Side-chain substitutions in a minibinder against a pectinesterase

The target was a pectinesterase from Ericales, possibly a single domain of it: MQSTITYNATVAQDRSGNYTSINDAIAAAPENSKSRYYIHAMMLPTTIITGNKSNAEGFKTYDTATMFVGGPGFIAVSLTIENSAPQPNSRQAVALNSIADRSAFYKCVFLGYQDTLYADHNRQFYKECDIYGSVDFIFGSAKAMFQDCNIYARRFPLRM

The starting design was an 87-residue minibinder: MSVLEQYLAQRAEDANLTPEEREYRDIAGDAFLVHYVGNLDATAEERLRATTADFERRARELGRDPDSPEGRRALARFRRDIRALFA

Predicted structure:
Amino acid sequence: MQSTITYNATVAQDRSGNYTSINDAIAAAPENSKSRYYIHAMMLPTTIITGNKSNAEGFKTYDTATMFVGGPGFIAVSLTIENSAPQPNSRQAVALNSIADRSAFYKCVFLGYQDTLYADHNRQFYKECDIYGSVDFIFGSAKAMFQDCNIYARRFPLRM
Amino acid sequence: MSVLEQYLAQRAEDANLTPEEREYRDIAGDAFLVHYVGNLDATAEERLRATTADFERRARELGRDPDSPEGRRALARFRRDIRALFA
């Protein structure tokens, strides 16, 4: 079933879209809350948005996020958002941190270990998302609605 | 209530759905996503009204009866959840 959502920006690592970084696409979002700003990423290997900041490197939890979203009405469709910080030594390492009121995430994948999904504040809707983590990987103070979301527990990688 | 507690509560309630009720809930969720996305400044009641109408249309297009007991129960639960989200 195809989405009918109109996209304002596309993120692709191969530069086939408007932006090569999700943070650049978010920075282009309008401040006005009367319109939604849609980001569509291709689901091919070029659409994985990854970061590796962690608490063990001295970042506070909220600063470890691969993707931080603050703009009201933010919508992401078909993105994979990953924090790849190696575990168990990295501790808190957030994939998504959202404070965006009336935000939605549709058919997204959140990959991480500790603190993967930080639904920090405001109203958020997660539909058909897959969430991977090990410890405290869904947390925050948002009012959140989840529909058809799956949680997958991850084991720590073998020591290297 | 933490987000984890909200997820777990919603999952526990979802576990009580029959397959038929779940199908209707999924139809309602698709309808809501459209009106949640497309109606940024709408009130909760405006969203509920639009979502209800869209749910009925979508169910009929799929050969389902939105006024069946299963359809009505699924929509009622979904409408309660939407109101809580926007309370």

All structures and binding effects described here were predicted by computation, and none is an experimental observation.

The first round combined Gln6Glu + Arg25His + Phe32Tyr. In the binder's first helix, Gln6 hydrogen-bonded to the target backbone at Ala142 and Ala144. In the second, Arg25 lay against target Gln147 and formed a salt bridge with Asp148, while Phe32 rested on target Phe125. The variant ranked far lower than the starting design, which remained the baseline. No reliable binding pose emerged, and the loss could not be assigned to any one substitution.

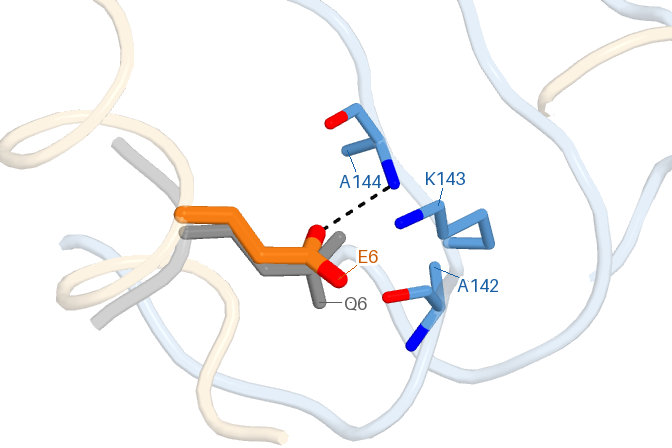
Gln6Glu beside target Ala142, Lys143 and Ala144, with the old side chain in gray, the new one in orange and target residues in blue. Dashes in these pictures mark polar contacts in a single prediction; only those that persist from model to model count as bonds in the text.

Leu4Ile altered a first-helix residue that only grazed target Ile138. The ranking hardly moved, and the baseline stood. Isoleucine packed against Ile138, but exchanging such similar hydrophobic side chains apparently mattered little.

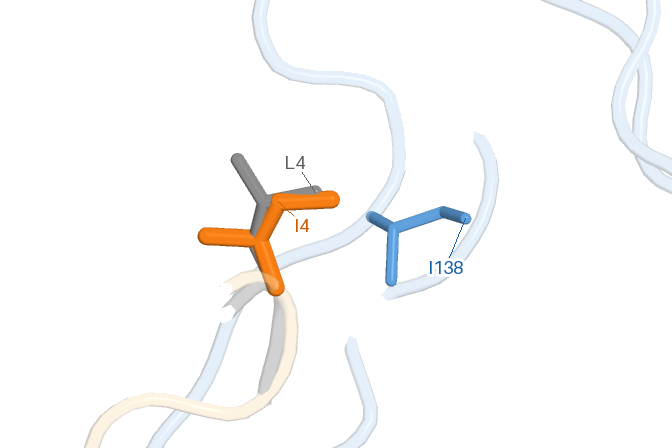
Leu4Ile beside target Ile138.

Phe86Glu replaced a fourth-helix ring that lay against target Arg123. This variant ranked about level with the baseline and was not adopted. Glutamate formed a salt bridge with the same arginine, perhaps compensating for the lost aromatic packing.

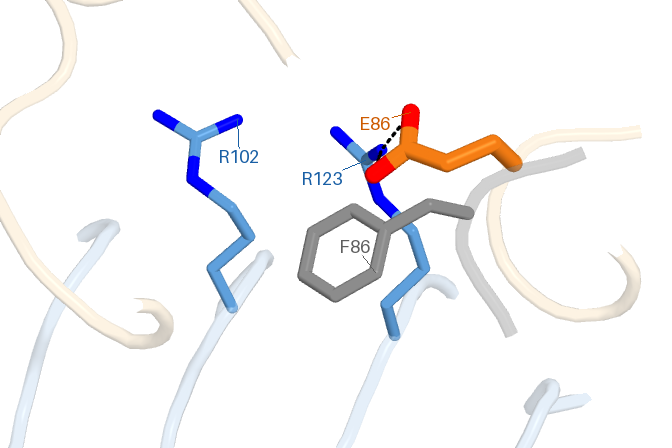
Phe86Glu with target Arg102 and Arg123.

Ser2Leu + Asp41Arg changed two loop residues at the margin of the interface, near target Gly140 and Arg102 respectively. The pair ranked lower and was dropped. Both new side chains made only glancing contacts. Arg41 brought positive charge near target Lys34 and Arg102, a plausible cost, though it was not tested alone.

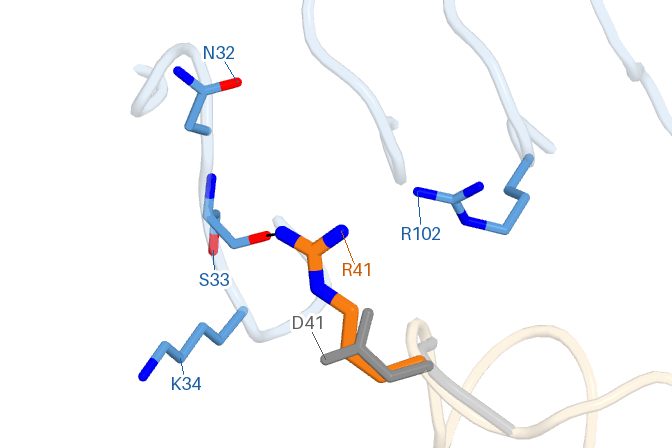
Asp41Arg with target Asn32, Ser33, Lys34 and Arg102.

Leu85Asp affected a fourth-helix residue that packed against target Arg123, Lys143 and Met145. It ranked lower, so leucine stayed. Aspartate retained contact only with Lys143 and formed no salt bridge, suggesting that this site valued nonpolar contact with those long side chains more than an opposing charge.

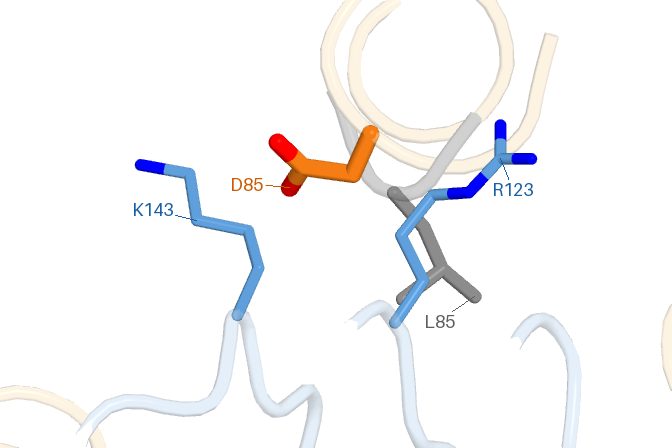
Leu85Asp with target Arg123 and Lys143, the old binder superimposed on the new pose.

The next round tested Phe32Arg, removing the second-helix ring that rested on target Phe125. A lower ranking followed, and the baseline was unchanged. Arginine reached both Phe125 and Met145, but a charged group probably suited this hydrophobic patch poorly. The binder's Phe78 also lost its contact with Met145.

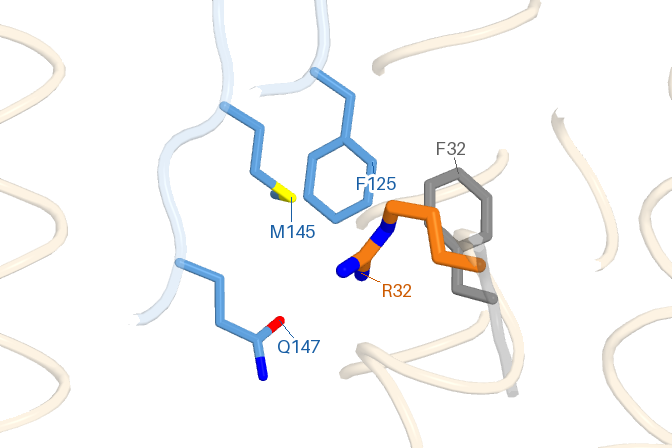
Phe32Arg with target Phe125, Met145 and Gln147.

Asp26Glu lengthened a second-helix acid that sat close to the like charge of target Asp148. The variant ranked much as the baseline did and was set aside. Glutamate merely brushed target Lys127, Gln147 and Asp148, preserving the charge without adding a firm interaction.

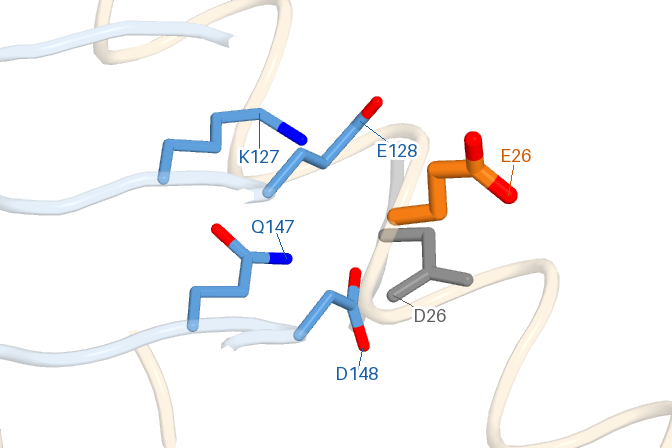
Asp26Glu with target Lys127, Glu128, Gln147 and Asp148.

Arg25His was then tested alone, replacing the arginine that contacted target Gln147 and paired with Asp148. It ranked higher and became the new baseline. Histidine gave up the salt bridge but kept the packing on Gln147 and gained a hydrogen bond to it involving the backbone. Binder Phe78 and Asp81 also gained contacts, with target Gln147 and Met145 respectively. The compact ring may have allowed a closer fit, and the result suggested that the first round had suffered from its other substitutions or from the combination.

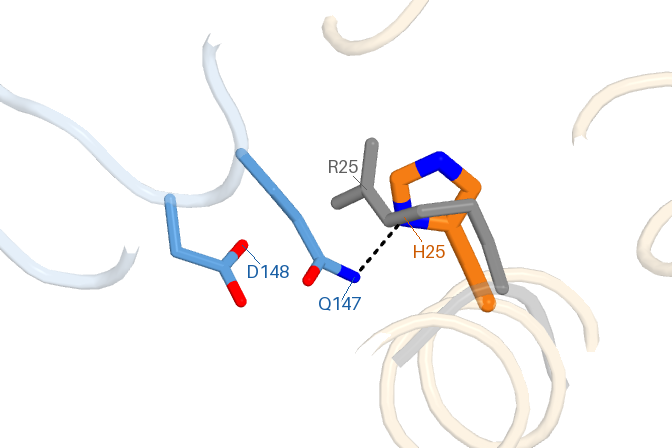
Arg25His with target Gln147 and Asp148.

Tyr36Leu + Val37Ala reduced two side chains where the second helix runs into a loop. Tyr36 had packed on target Arg102, Ser103, Ala104 and Phe125, Val37 had touched target Arg36 and Ile75, and both had made hydrogen bonds involving the backbone. The pair ranked higher and was carried forward. Leu36 kept contact with Arg102 and Ser103, and Ala37 lay against target Arg36 and Gly73, but those hydrogen bonds were gone. Elsewhere, binder Asp26 gained a salt bridge to target Lys127. Smaller residues may have seated this end of the helix more easily, although their separate contributions were unresolved.

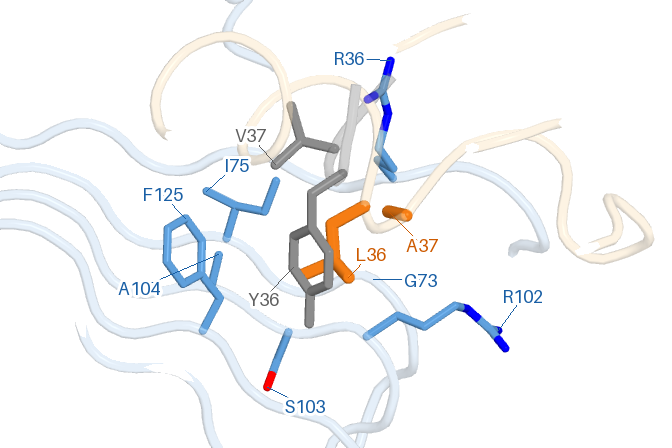
Tyr36Leu + Val37Ala with target Arg36, Gly73, Ile75, Arg102, Ser103, Ala104 and Phe125.

In Gln10Met + Phe32Pro + Leu40Asp, the first-helix Gln10 had hydrogen-bonded to the target backbone at Ala144 and Phe146 and touched Met145. Phe32 had packed on target Phe125, and the loop residue Leu40 on target Lys34. The combination ranked far lower and was discarded. It yielded no dependable pose. Proline within the second helix was a likely culprit, since it cannot donate a helical hydrogen bond, but its effect was not isolated.

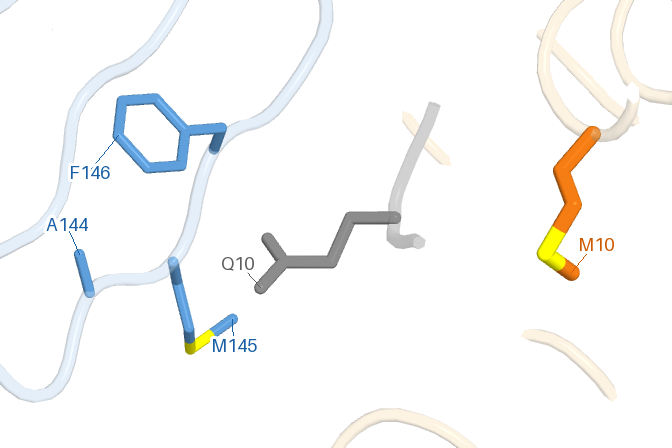
Gln10Met with target Ala144, Met145 and Phe146, the variant superimposed on the earlier design's pose.

Val3Thr introduced a hydroxyl into the first helix, where valine nestled among target Ala119, Phe139, Gly140, Ala142 and Phe146. The baseline was kept, as the variant ranked lower. Threonine hydrogen-bonded to the Gly140 backbone and touched Ile138, but lost packing on Phe139, Gly140 and Ala142. The new bonding apparently did not repay placing a polar group in a largely nonpolar pocket.

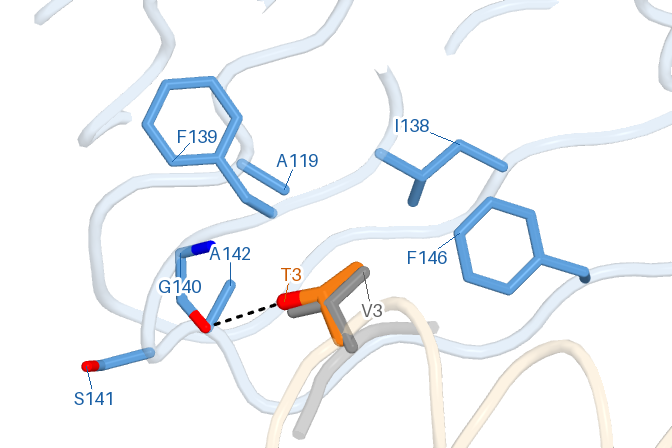
Val3Thr with target Ala119, Ile138, Phe139, Gly140, Ser141, Ala142 and Phe146.

Phe86Leu revisited the fourth-helix ring, which now lay against both target Arg102 and Arg123. It ranked far lower, and phenylalanine was retained. Leucine lost the packing on both, leaving a backbone hydrogen bond to Arg123. An aromatic face can interact favorably with arginine, as can an acid like the glutamate tolerated on an earlier baseline, whereas leucine offers neither, which may explain the difference.

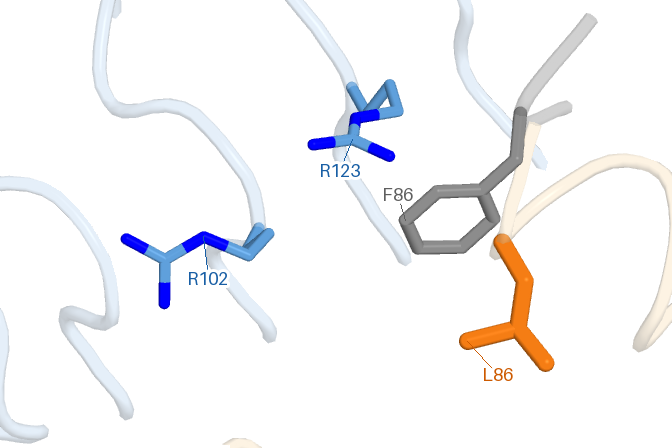
Phe86Leu with target Arg102 and Arg123.

Tyr7Lys + Leu40Glu placed charges at two sites. The first-helix Tyr7 had covered target Phe146, Cys149 and Ile151 and hydrogen-bonded to the Cys149 backbone, while Leu40 had touched target Lys34. This pair ranked far lower and was abandoned. Lys7 reached the same residues without the hydrogen bond, and Glu40 touched Lys34 without forming a salt bridge. Trading a ring for a charge on a hydrophobic surface seemed the likelier cause, though Glu40 may have contributed.

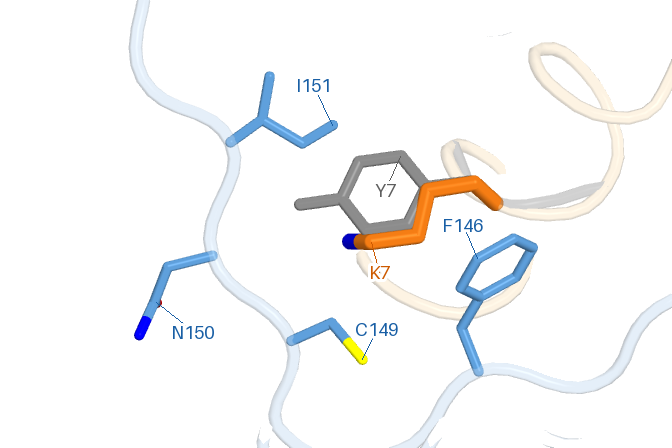
Tyr7Lys with target Phe146, Cys149, Asn150 and Ile151.

Leu4Tyr + Gln10Tyr + Leu40Pro changed the leucine that skimmed target Ile138, the glutamine bonded to the target backbone around Met145, and the loop leucine beside target Lys34. Together they ranked higher and formed the next baseline. Tyr4 packed on Ile138, Tyr10 exchanged the hydrogen bonds for packing on Met145 and Phe146, and Pro40 kept the Lys34 contact. Broader aromatic coverage and a stiffer loop could each have helped, but none of the three could be credited individually.

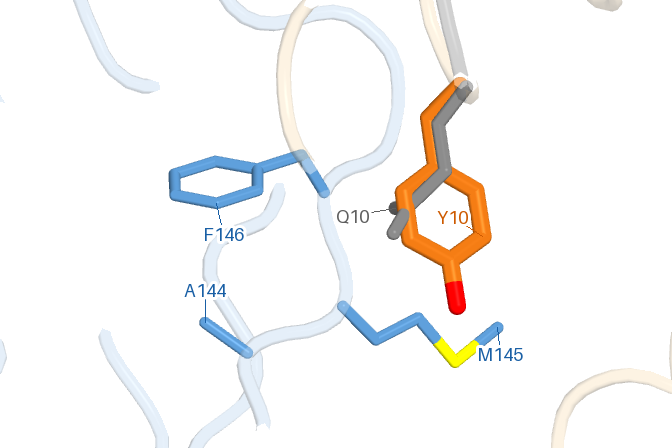
Gln10Tyr with target Ala144, Met145 and Phe146.

Phe32Gln put a neutral polar side chain in place of the ring, which by then contacted target Phe125 and Met145. It ranked lower and was not retained. Glutamine touched the same residues, but binder Val34 and Ala37 lost contact with target Arg36, as did Pro40 with target Lys34. As with arginine, reaching the patch seemed a poor replacement for covering it with a hydrophobic ring.

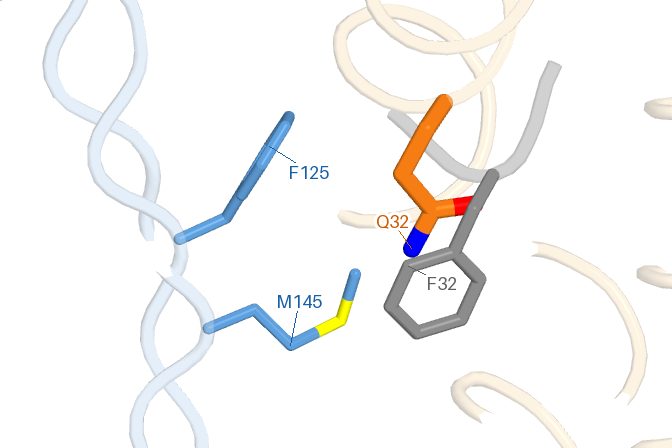
Phe32Gln with target Phe125 and Met145.

Asp14Tyr removed a first-helix acid lying near the like-charged target Asp148. The variant ranked lower, leaving the baseline in place. Tyrosine packed on target Gln147 and Asp148, while binder Phe32 lost target Met145 and Val34 lost its hydrogen bond to target Arg36. The local contacts did not explain the decline.

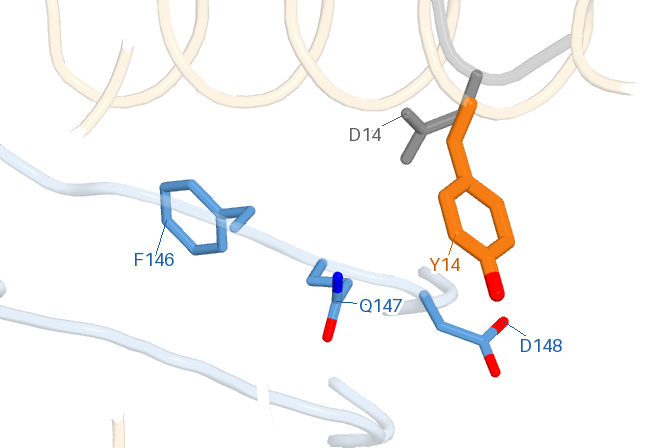
Asp14Tyr with target Phe146, Gln147 and Asp148.

The best design therefore carried Leu4Tyr + Gln10Tyr + Arg25His + Tyr36Leu + Val37Ala + Leu40Pro. It ranked far higher than the starting design, and its interface was predicted with confidence.

Its sequence was: MSVYEQYLAYRAEDANLTPEEREYHDIAGDAFLVHLAGNPDATAEERLRATTADFERRARELGRDPDSPEGRRALARFRRDIRALFA

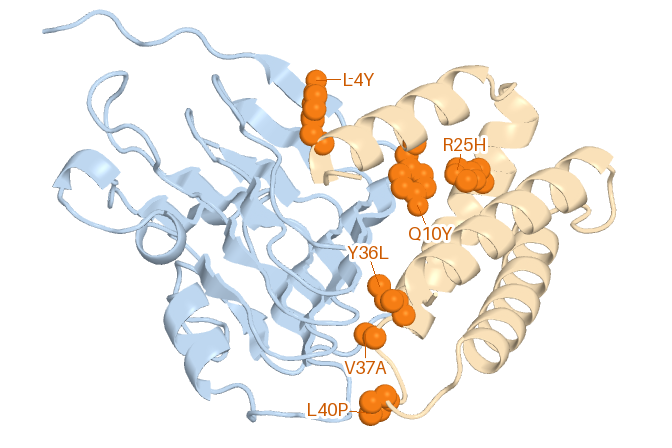
The whole final complex, with the target in pale blue, the binder in pale orange and side chains differing from the start as orange spheres.

Overall, the predictions favored nonpolar coverage of the target surface around Phe125, Ile138, Met145, Phe146 and Ile151. On the binder, this meant valine at position 3, phenylalanine at 32 and leucine at 85, with tyrosine at 7 supported only by a paired substitution. Position 86, facing the target's arginines, suited an aromatic ring and tolerated glutamate, but not leucine. Histidine was preferred to arginine at 25, beside target Gln147. Smaller residues at 36 and 37 were favored as a pair, and tyrosines at 4 and 10 together with proline at 40. The best design also kept the hydrogen bonds from Gln6 to the target backbone and salt bridges from Asp26 and Asp30 to target Lys127, though their value was not separately established. The predictions argued against polar or charged residues at 3, 32 and 85, tyrosine at 14 and, more tentatively, proline within the second helix or an acid at 40.